# A minibinder on the surface of chloramphenicol phosphotransferase

An arginine stands on a helix of bacterial chloramphenicol phosphotransferase, offering a binder both a charged tip and a long stem to rest against. Beside it lies a hydrophobic patch, and together they form the site for our 65-residue minibinder. Every structure here is predicted, and every effect on binding is computed from those models rather than measured.

Here is the target: MRTPSSGRVILLNGASSSGKSTLARRLQDTLDIPFLLLSGDLLIEARSLPGRRDTEGPHPWVGQMRPRFFDGFHRCIPAMAAAGNDLIVEHVVEFAGWRAQLDELLSGFDVFWVAVHCDLAEIDRREAARGDRTPGEGEHGPYDLHVDTTAGVTDDLVRTVVDSWKDARR

And here is the starting binder: RRRREDLTEEEQGNVLYELFRERYPDGGKDVTEDEFVEAFKDAQKEVGVDFSEYDLRFHWHLLVR

Computed backbone of the complex, before any changes:
């Protein structure tokens, strides 16, 4: 039977300082097949956004840029996957509406959601030995896997993500 | 008077722009990304909009860079 041509998505969601980009690069290096890296931050760092104007004053469209940029970025994910690219996507999902949009756009794809936690998880882990709260659970979930990078992106953490992704595909 | 809970993302961006103009009437030419984040991270008290660090860094590219 022919293998589906659509790519699969590993989506890493977490704060900008959470170690997500290190994890993404390590996953790309460790996985047995090619995965492309995709993030809104790559586009922003490549100067996709217009800059300030010294002589004409502010752009009349400043307020519309963020919602349109991220709407477009979200739509790029299924476009890349539909072409057969396996993807590692890094994101900072800040709104329930963004998660809902992604769920709808990606409903026909194999998506593995990873919550990436750092710093607050170390404090919460010590307190959670007495509590019941999972870091990141209520922040635009659900997730297939939660990882904690407070001690760094170790070989064991990378292997956990790879193994969990492979197991979920059954 | 603006209502925080009722502002669209576009309206929130325009509020940030108005604050930027007030804070840096000469255009903020040399304001670094980190300085921008520090300047506006607590803007909720002034205008009732809570800007995340990620939101502020996005807007720095539009307003300063």
């Amino acid at each position: 039977m022919r293998t589906p041509s659509s790519g699969r998505v590993i989506l890493l969601n977490g704060a900008s300082s959470s170690g997500k980009s290190t994890l993404a690069r390590r996953l790309q290096d460790t996985l047995d097949i090619p995965f492309l890296l995709l993030s809104g931050d790559l586009l922003i760092e490549a100067r996709s956004l217009p800059g300030r104007r010294d002589t004409e004053g502010p752009h009349p469209w400043v307020g519309q840029m963020r919602p349109r940029f991220f709407d477009g970025f979200h739509r790029c994910i299924p476009a890349m996957a539909a072409a057969g690219n396996d993807l590692i996507v890094e994101h900072v999902v800040e709104f329930a509406g963004w998660r809902a949009q992604l769920d709808e756009l990606l409903s026909g794809f194999d998506v593995f959601w990873v919550a990436v936690h750092c710093d607050l998880a170390e404090i919460d882990r010590r307190e959670a030995a007495r509590g019941d709260r999972t870091p990141g659970e209520g922040e635009h979930g659900p997730y297939d896997l939660h990882v904690d990078t407070t001690a760094g992106v170790t070989d064991d953490l990378v292997r956990t993500v790879v193994d969990s992704w492979k197991d979920a595909r059954r | 008077r603006r209502r925080r809970e009722d502002l669209t993302e576009e309206e929130q961006g325009n509020v940030l722009y108005e604050l930027f103009r007030e804070r840096y009437p000469d255009g903020g030419k040399d304001v670094t990304e980190d300085e921008f984040v520090e300047a506006f991270k607590d803007a909720q008290k002034e205008v009732g909009v809570d800007f995340s660090e990620y939101d502020l860094r996005f807007h720095w590219h539009l307003l300063v860079r």

That arginine is the target's Arg66. It forms salt bridges with Glu9 on the binder's first helix and Asp55 on its third, while the binder's Tyr54, Phe58 and Leu62 cover the neighbouring surface. We compare each variant with the baseline, meaning the best design so far.

## The hydrophobic patch and its borders

We begin with Tyr17→Gln/Phe58→Met, which ranks far lower than the starting design. The binder's Phe58 nestles among the target's Ile44, Leu49, Met65, Arg66, Phe69 and Phe70, whereas Tyr17, on the first helix, only grazes the target. The variant has no reliable placement, so we can only infer that flexible methionine replaces the flat ring poorly.

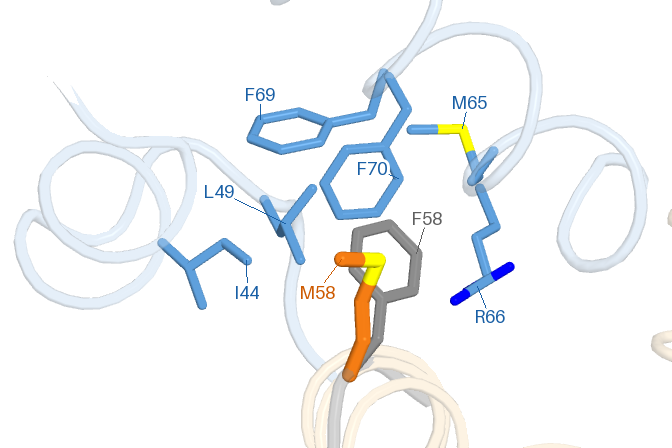
Phe58→Met is overlaid on the baseline pose, with the old side chain gray, the new one orange, and target residues including Ile44, Phe69 and Phe70 blue. Each close-up shows one of several predicted models, with close polar atoms joined by dashes; the description keeps to bonds found in a majority of the models.

With Glu10→Asn/Gly27→Asp, predicted affinity decreases sharply. Glu10, on the first helix, lies against the target's Gly63 and Gln64, and Gly27, in a binder loop, brushes the target's Arg52. No dependable complex emerges. Asparagine may lack the reach, or the loop may need glycine's flexibility.

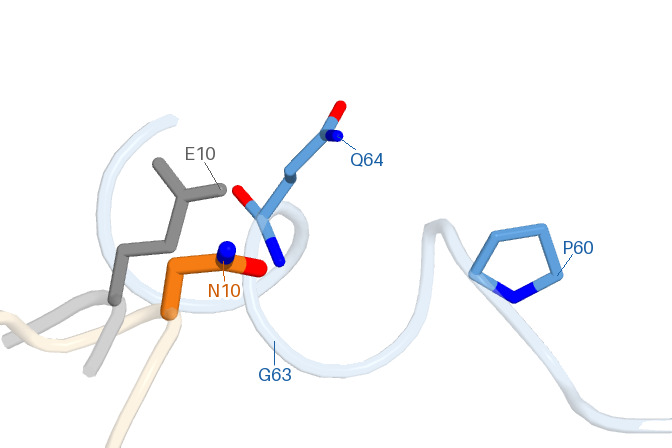
Glu10→Asn appears beside the target's Pro60, Gly63 and Gln64.

Asp55→Glu/Leu62→Glu is expected to be a much weaker binder. The first edit keeps the charge that pairs with the target's Arg66. The second puts a carboxylate where leucine meets the target's Leu49, Pro50, Val62 and Met65. Burying charge there is the likelier cost, though the new arrangement is uncertain.

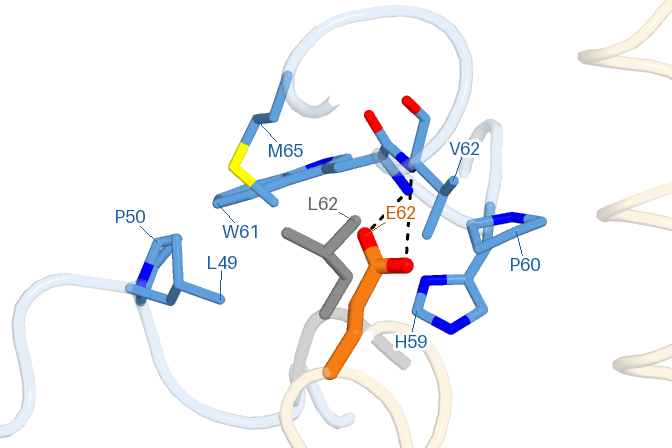
Leu62→Glu is shown with target residues including Leu49, Pro50, Val62 and Met65.

Leu63→Tyr/Val64→Thr ranks lower. At the end of the third helix, Leu63 leans on the target's Val62, and Val64 skims the target's Arg52. Both edits add a hydroxyl and one adds bulk, but without a trustworthy pose the contacts cannot tell us which matters.

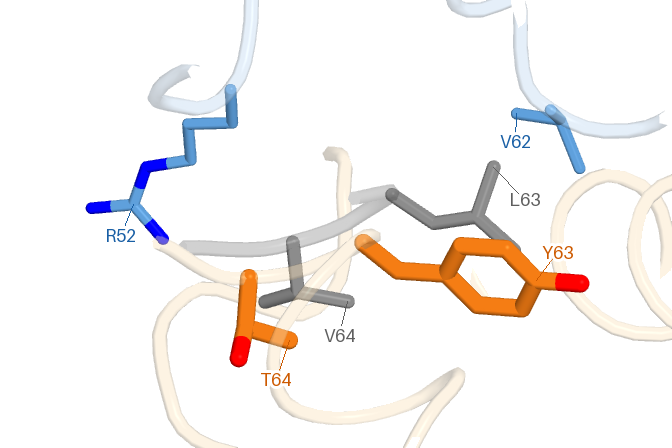
Leu63→Tyr/Val64→Thr is drawn with the target's Arg52 and Val62.

For Asn14→Val/Phe58→Leu, predicted affinity decreases greatly. Asn14, on the first helix, only just reaches the target's Gly63, while the binder's Phe58 fills the patch. The variant cannot be placed with confidence. Leucine is hydrophobic but smaller and not aromatic, which suggests that greasiness alone may be insufficient here.

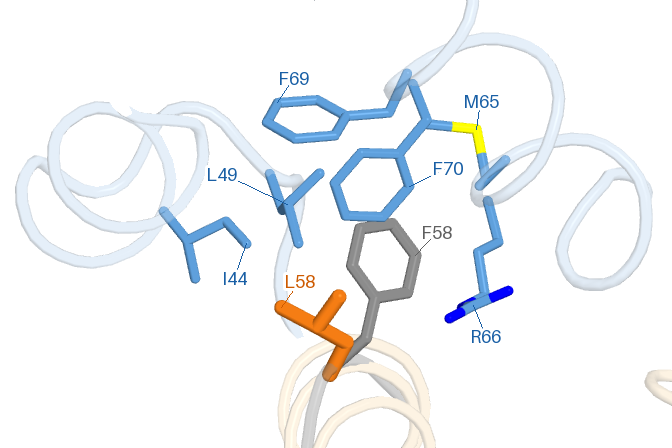
Phe58→Leu is superimposed on the baseline pose among target residues including Leu49, Phe69 and Phe70.

Ser52→Asn/Leu62→Ile is expected to be a weaker binder. Ser52, just before the third helix, hydrogen-bonds to the target's Glu94, and asparagine would shift that donor. Isoleucine branches nearer the backbone than leucine and may fit less well by the target's Pro50 and Met65. Both ideas are tentative, since the pose is unresolved.

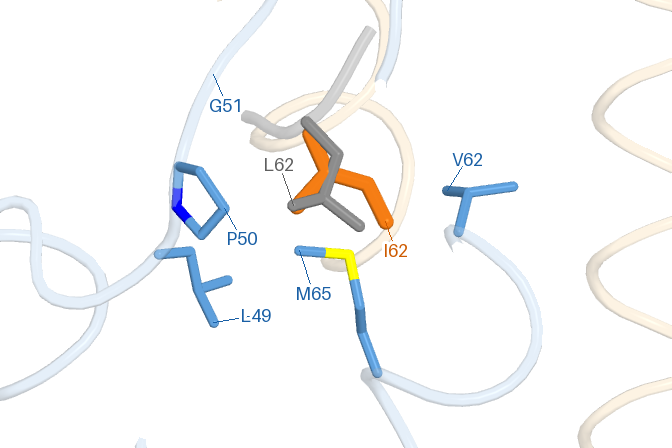
Leu62→Ile sits beside the target's Leu49, Pro50, Gly51, Val62 and Met65.

Now take Gly27→Arg/Tyr54→Ile, which ranks lower. The binder's Tyr54 does two jobs, hydrogen-bonding to the target's Asp41 and lying against its Phe70, Val92 and Glu94. Isoleucine has neither hydroxyl nor ring, and the new arginine brings positive charge near the target's Arg52. Either could explain why no clear binding mode appears.

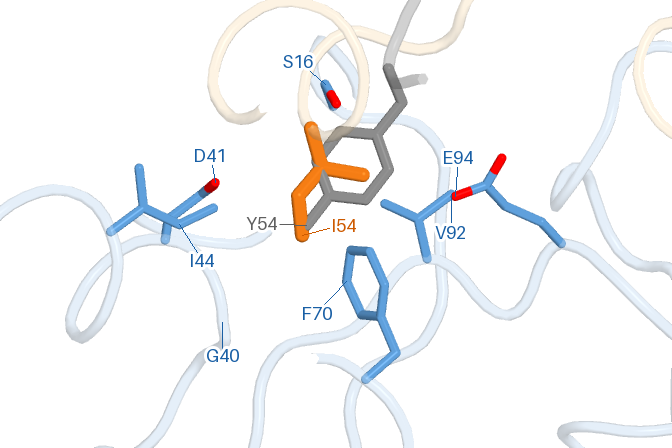
Tyr54→Ile is shown with target residues including Asp41, Phe70, Val92 and Glu94.

Phe58→Leu/Arg65→Ser brings a large decrease in predicted affinity. The binder's terminal Arg65 touches the target's Arg47, so serine might relieve repulsion while giving up that contact. Yet the complex is poorly defined, as it is in the earlier variant with Leu58, and suspicion falls on the missing ring.

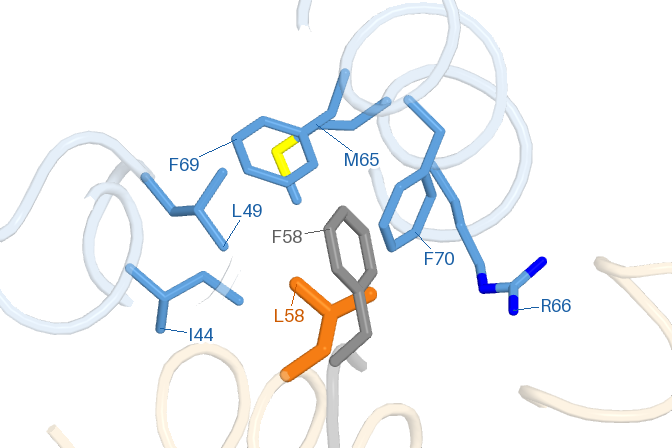
Phe58→Leu appears among the target's Ile44, Leu49, Met65, Arg66, Phe69 and Phe70.

Lys29→Leu/Leu63→Phe ranks about level with the baseline and is not kept. The binder's loop loses Lys29's faint contact with the target's Arg52, and Phe63 rests on the target's Val62 just as leucine does. This edge apparently accepts either hydrophobic side chain.

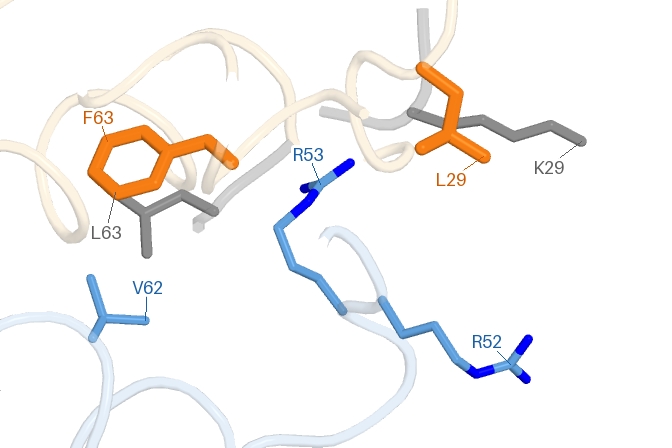
Lys29→Leu/Leu63→Phe is drawn with the target's Arg52, Arg53 and Val62.

With Ser52→Gly/Phe58→Tyr, we expect a weaker binder. Glycine removes the hydroxyl available to the target's Glu94, while tyrosine keeps the ring but carries a polar group into the patch. The variant's position is uncertain, and either edit could be responsible.

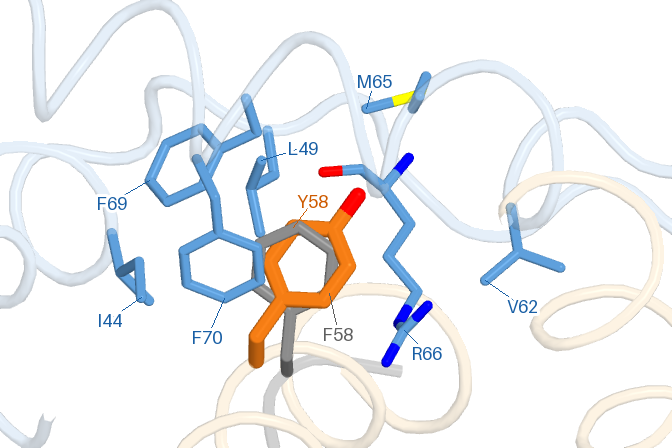
Phe58→Tyr is shown with target residues including Ile44, Met65, Phe69 and Phe70.

Phe58→Asp/Arg65→Ala ranks far lower. Alanine removes the like charge beside the target's Arg47, but aspartate offers the hydrophobic patch a short, charged side chain in place of a broad ring. That mismatch probably explains the lack of a convincing complex.

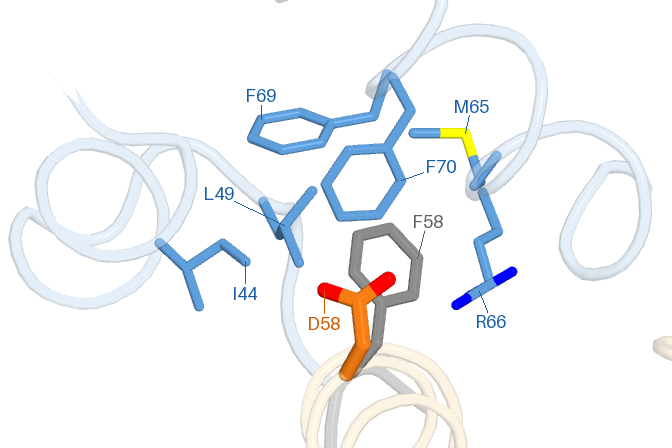
Phe58→Asp is laid onto the baseline pose among target residues including Ile44, Leu49 and Phe70.

## Around the target's Arg66

Our baseline is still the starting design, and with Glu9→Asp/His59→Asp, predicted affinity decreases steeply. The binder's Glu9 pairs with the target's Arg66 and touches its Pro67 and Phe95. His59, on the third helix, lies against the same arginine. We have no reliable new pose, but a shorter reach, a lost ring or crowded negative charges could each contribute.

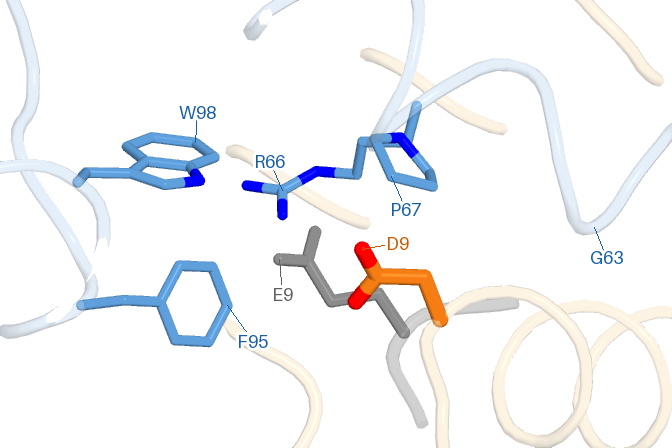
Glu9→Asp is overlaid on the baseline pose near target residues including Arg66, Pro67 and Phe95.

Glu53→Asp/Asp55→Phe ranks far higher and becomes the baseline. Binder position 53 has no persistent target contact before or after. At position 55, the salt bridge to the target's Arg66 disappears, and phenylalanine lies against that arginine. An aromatic face can suit both arginine's stem and its charged group, so Phe55 is a plausible source of the gain, although the edits are not tested separately.

The first helix gains contacts too. Its Tyr17 now rests on the target's His59 and hydrogen-bonds to that residue's backbone, and the binder's Arg21 meets the target's Pro58.

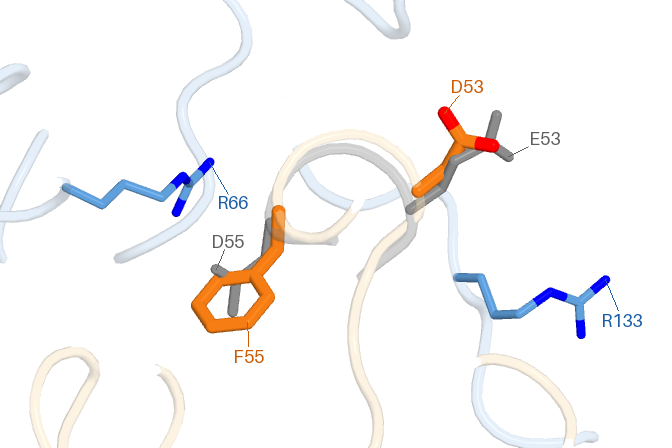
Glu53→Asp/Asp55→Phe is shown with the target's Arg66 and Arg133.

On this baseline, Glu9→Asp/Glu38→Ala increases predicted affinity, and we carry both edits forward. Asp9 keeps the salt bridge to the target's Arg66 and the contacts with its Pro67 and Phe95. Position 38, on the binder's second helix, makes no lasting contact in either form, so these contacts do not explain the gain. Still, Asp9 is acceptable here, which points to His59→Asp or the different background as the reason for the earlier loss.

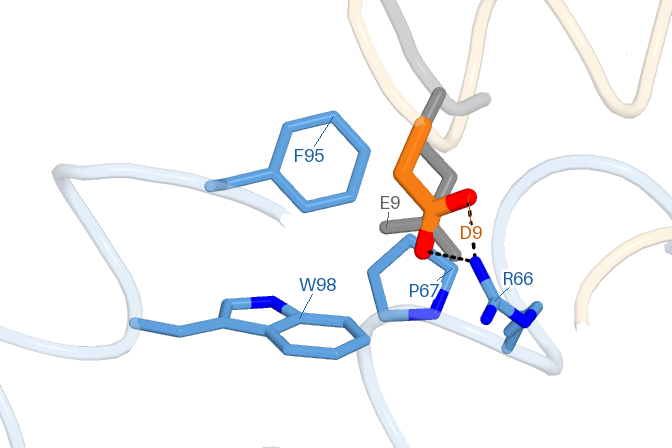
Glu9→Asp appears beside the target's Arg66, Pro67, Phe95 and Trp98.

## The patch and the flanking loops

Asp53→Leu/Phe58→Leu is expected to be a far weaker binder than the updated baseline. The binder's Asp53 now touches the target's Arg133, and leucine removes a complementary charge there. The variant has no well-defined pose. Because Phe58→Leu accompanies a large loss with three different partners, the ring is the leading explanation.

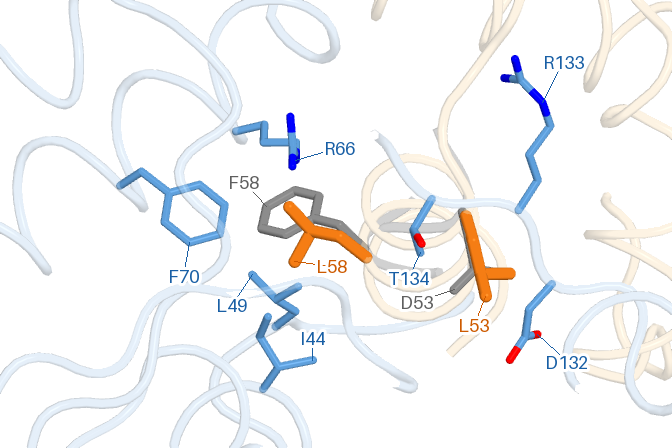
Asp53→Leu/Phe58→Leu is superimposed on the baseline pose with target residues including Ile44, Phe70 and Arg133.

Glu10→Asp/Lys29→Met ranks much lower. Met29 keeps the contact that lysine now makes with the target's Arg52. The shorter Asp10 still touches the target's Gly63 but trades Gln64 for Pro67. Elsewhere, the binder's Tyr17 loses its hold on the target's His59, and the binder's His61 loses a backbone hydrogen bond with the target's Gly51. Modest edits may thus shift how the whole binder sits.

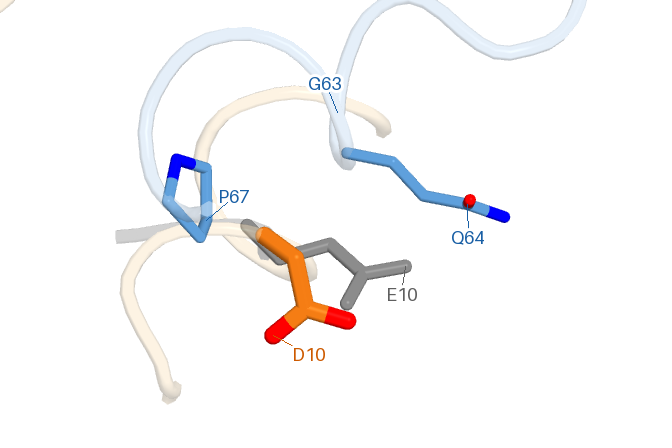
Glu10→Asp is drawn with the target's Gly63, Gln64 and Pro67.

## The whole interface

The best design carries Glu9→Asp/Glu38→Ala/Glu53→Asp/Asp55→Phe. It ranks far higher than the start, and its interface is predicted with confidence.

Here is its sequence: RRRREDLTDEEQGNVLYELFRERYPDGGKDVTEDEFVAAFKDAQKEVGVDFSDYFLRFHWHLLVR

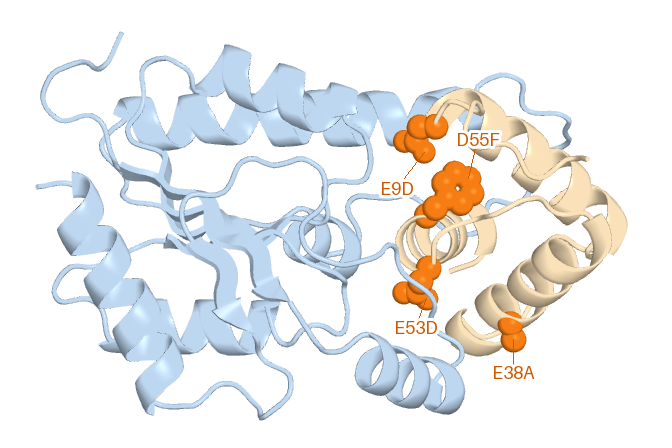
The final complex shows the target in pale blue, the binder in pale orange, and side chains that differ from the start as orange spheres.

So what does this target want? Bearing in mind that every edit comes paired, the predictions favor a third helix with phenylalanine at 58 and leucine at 62 on the hydrophobic patch, and tyrosine at 54 reaching the target's Asp41. Around the target's Arg66, they favor phenylalanine at binder position 55, histidine at 59 and an acid at 9. At the margins, they favor keeping the binder's Glu10, Tyr17 and Ser52, with leucine or phenylalanine at 63.

They weigh against smaller, nonaromatic or more polar side chains at binder position 58, charge or branching near the backbone at 62, loss of the tyrosine at 54, and shorter side chains at 10.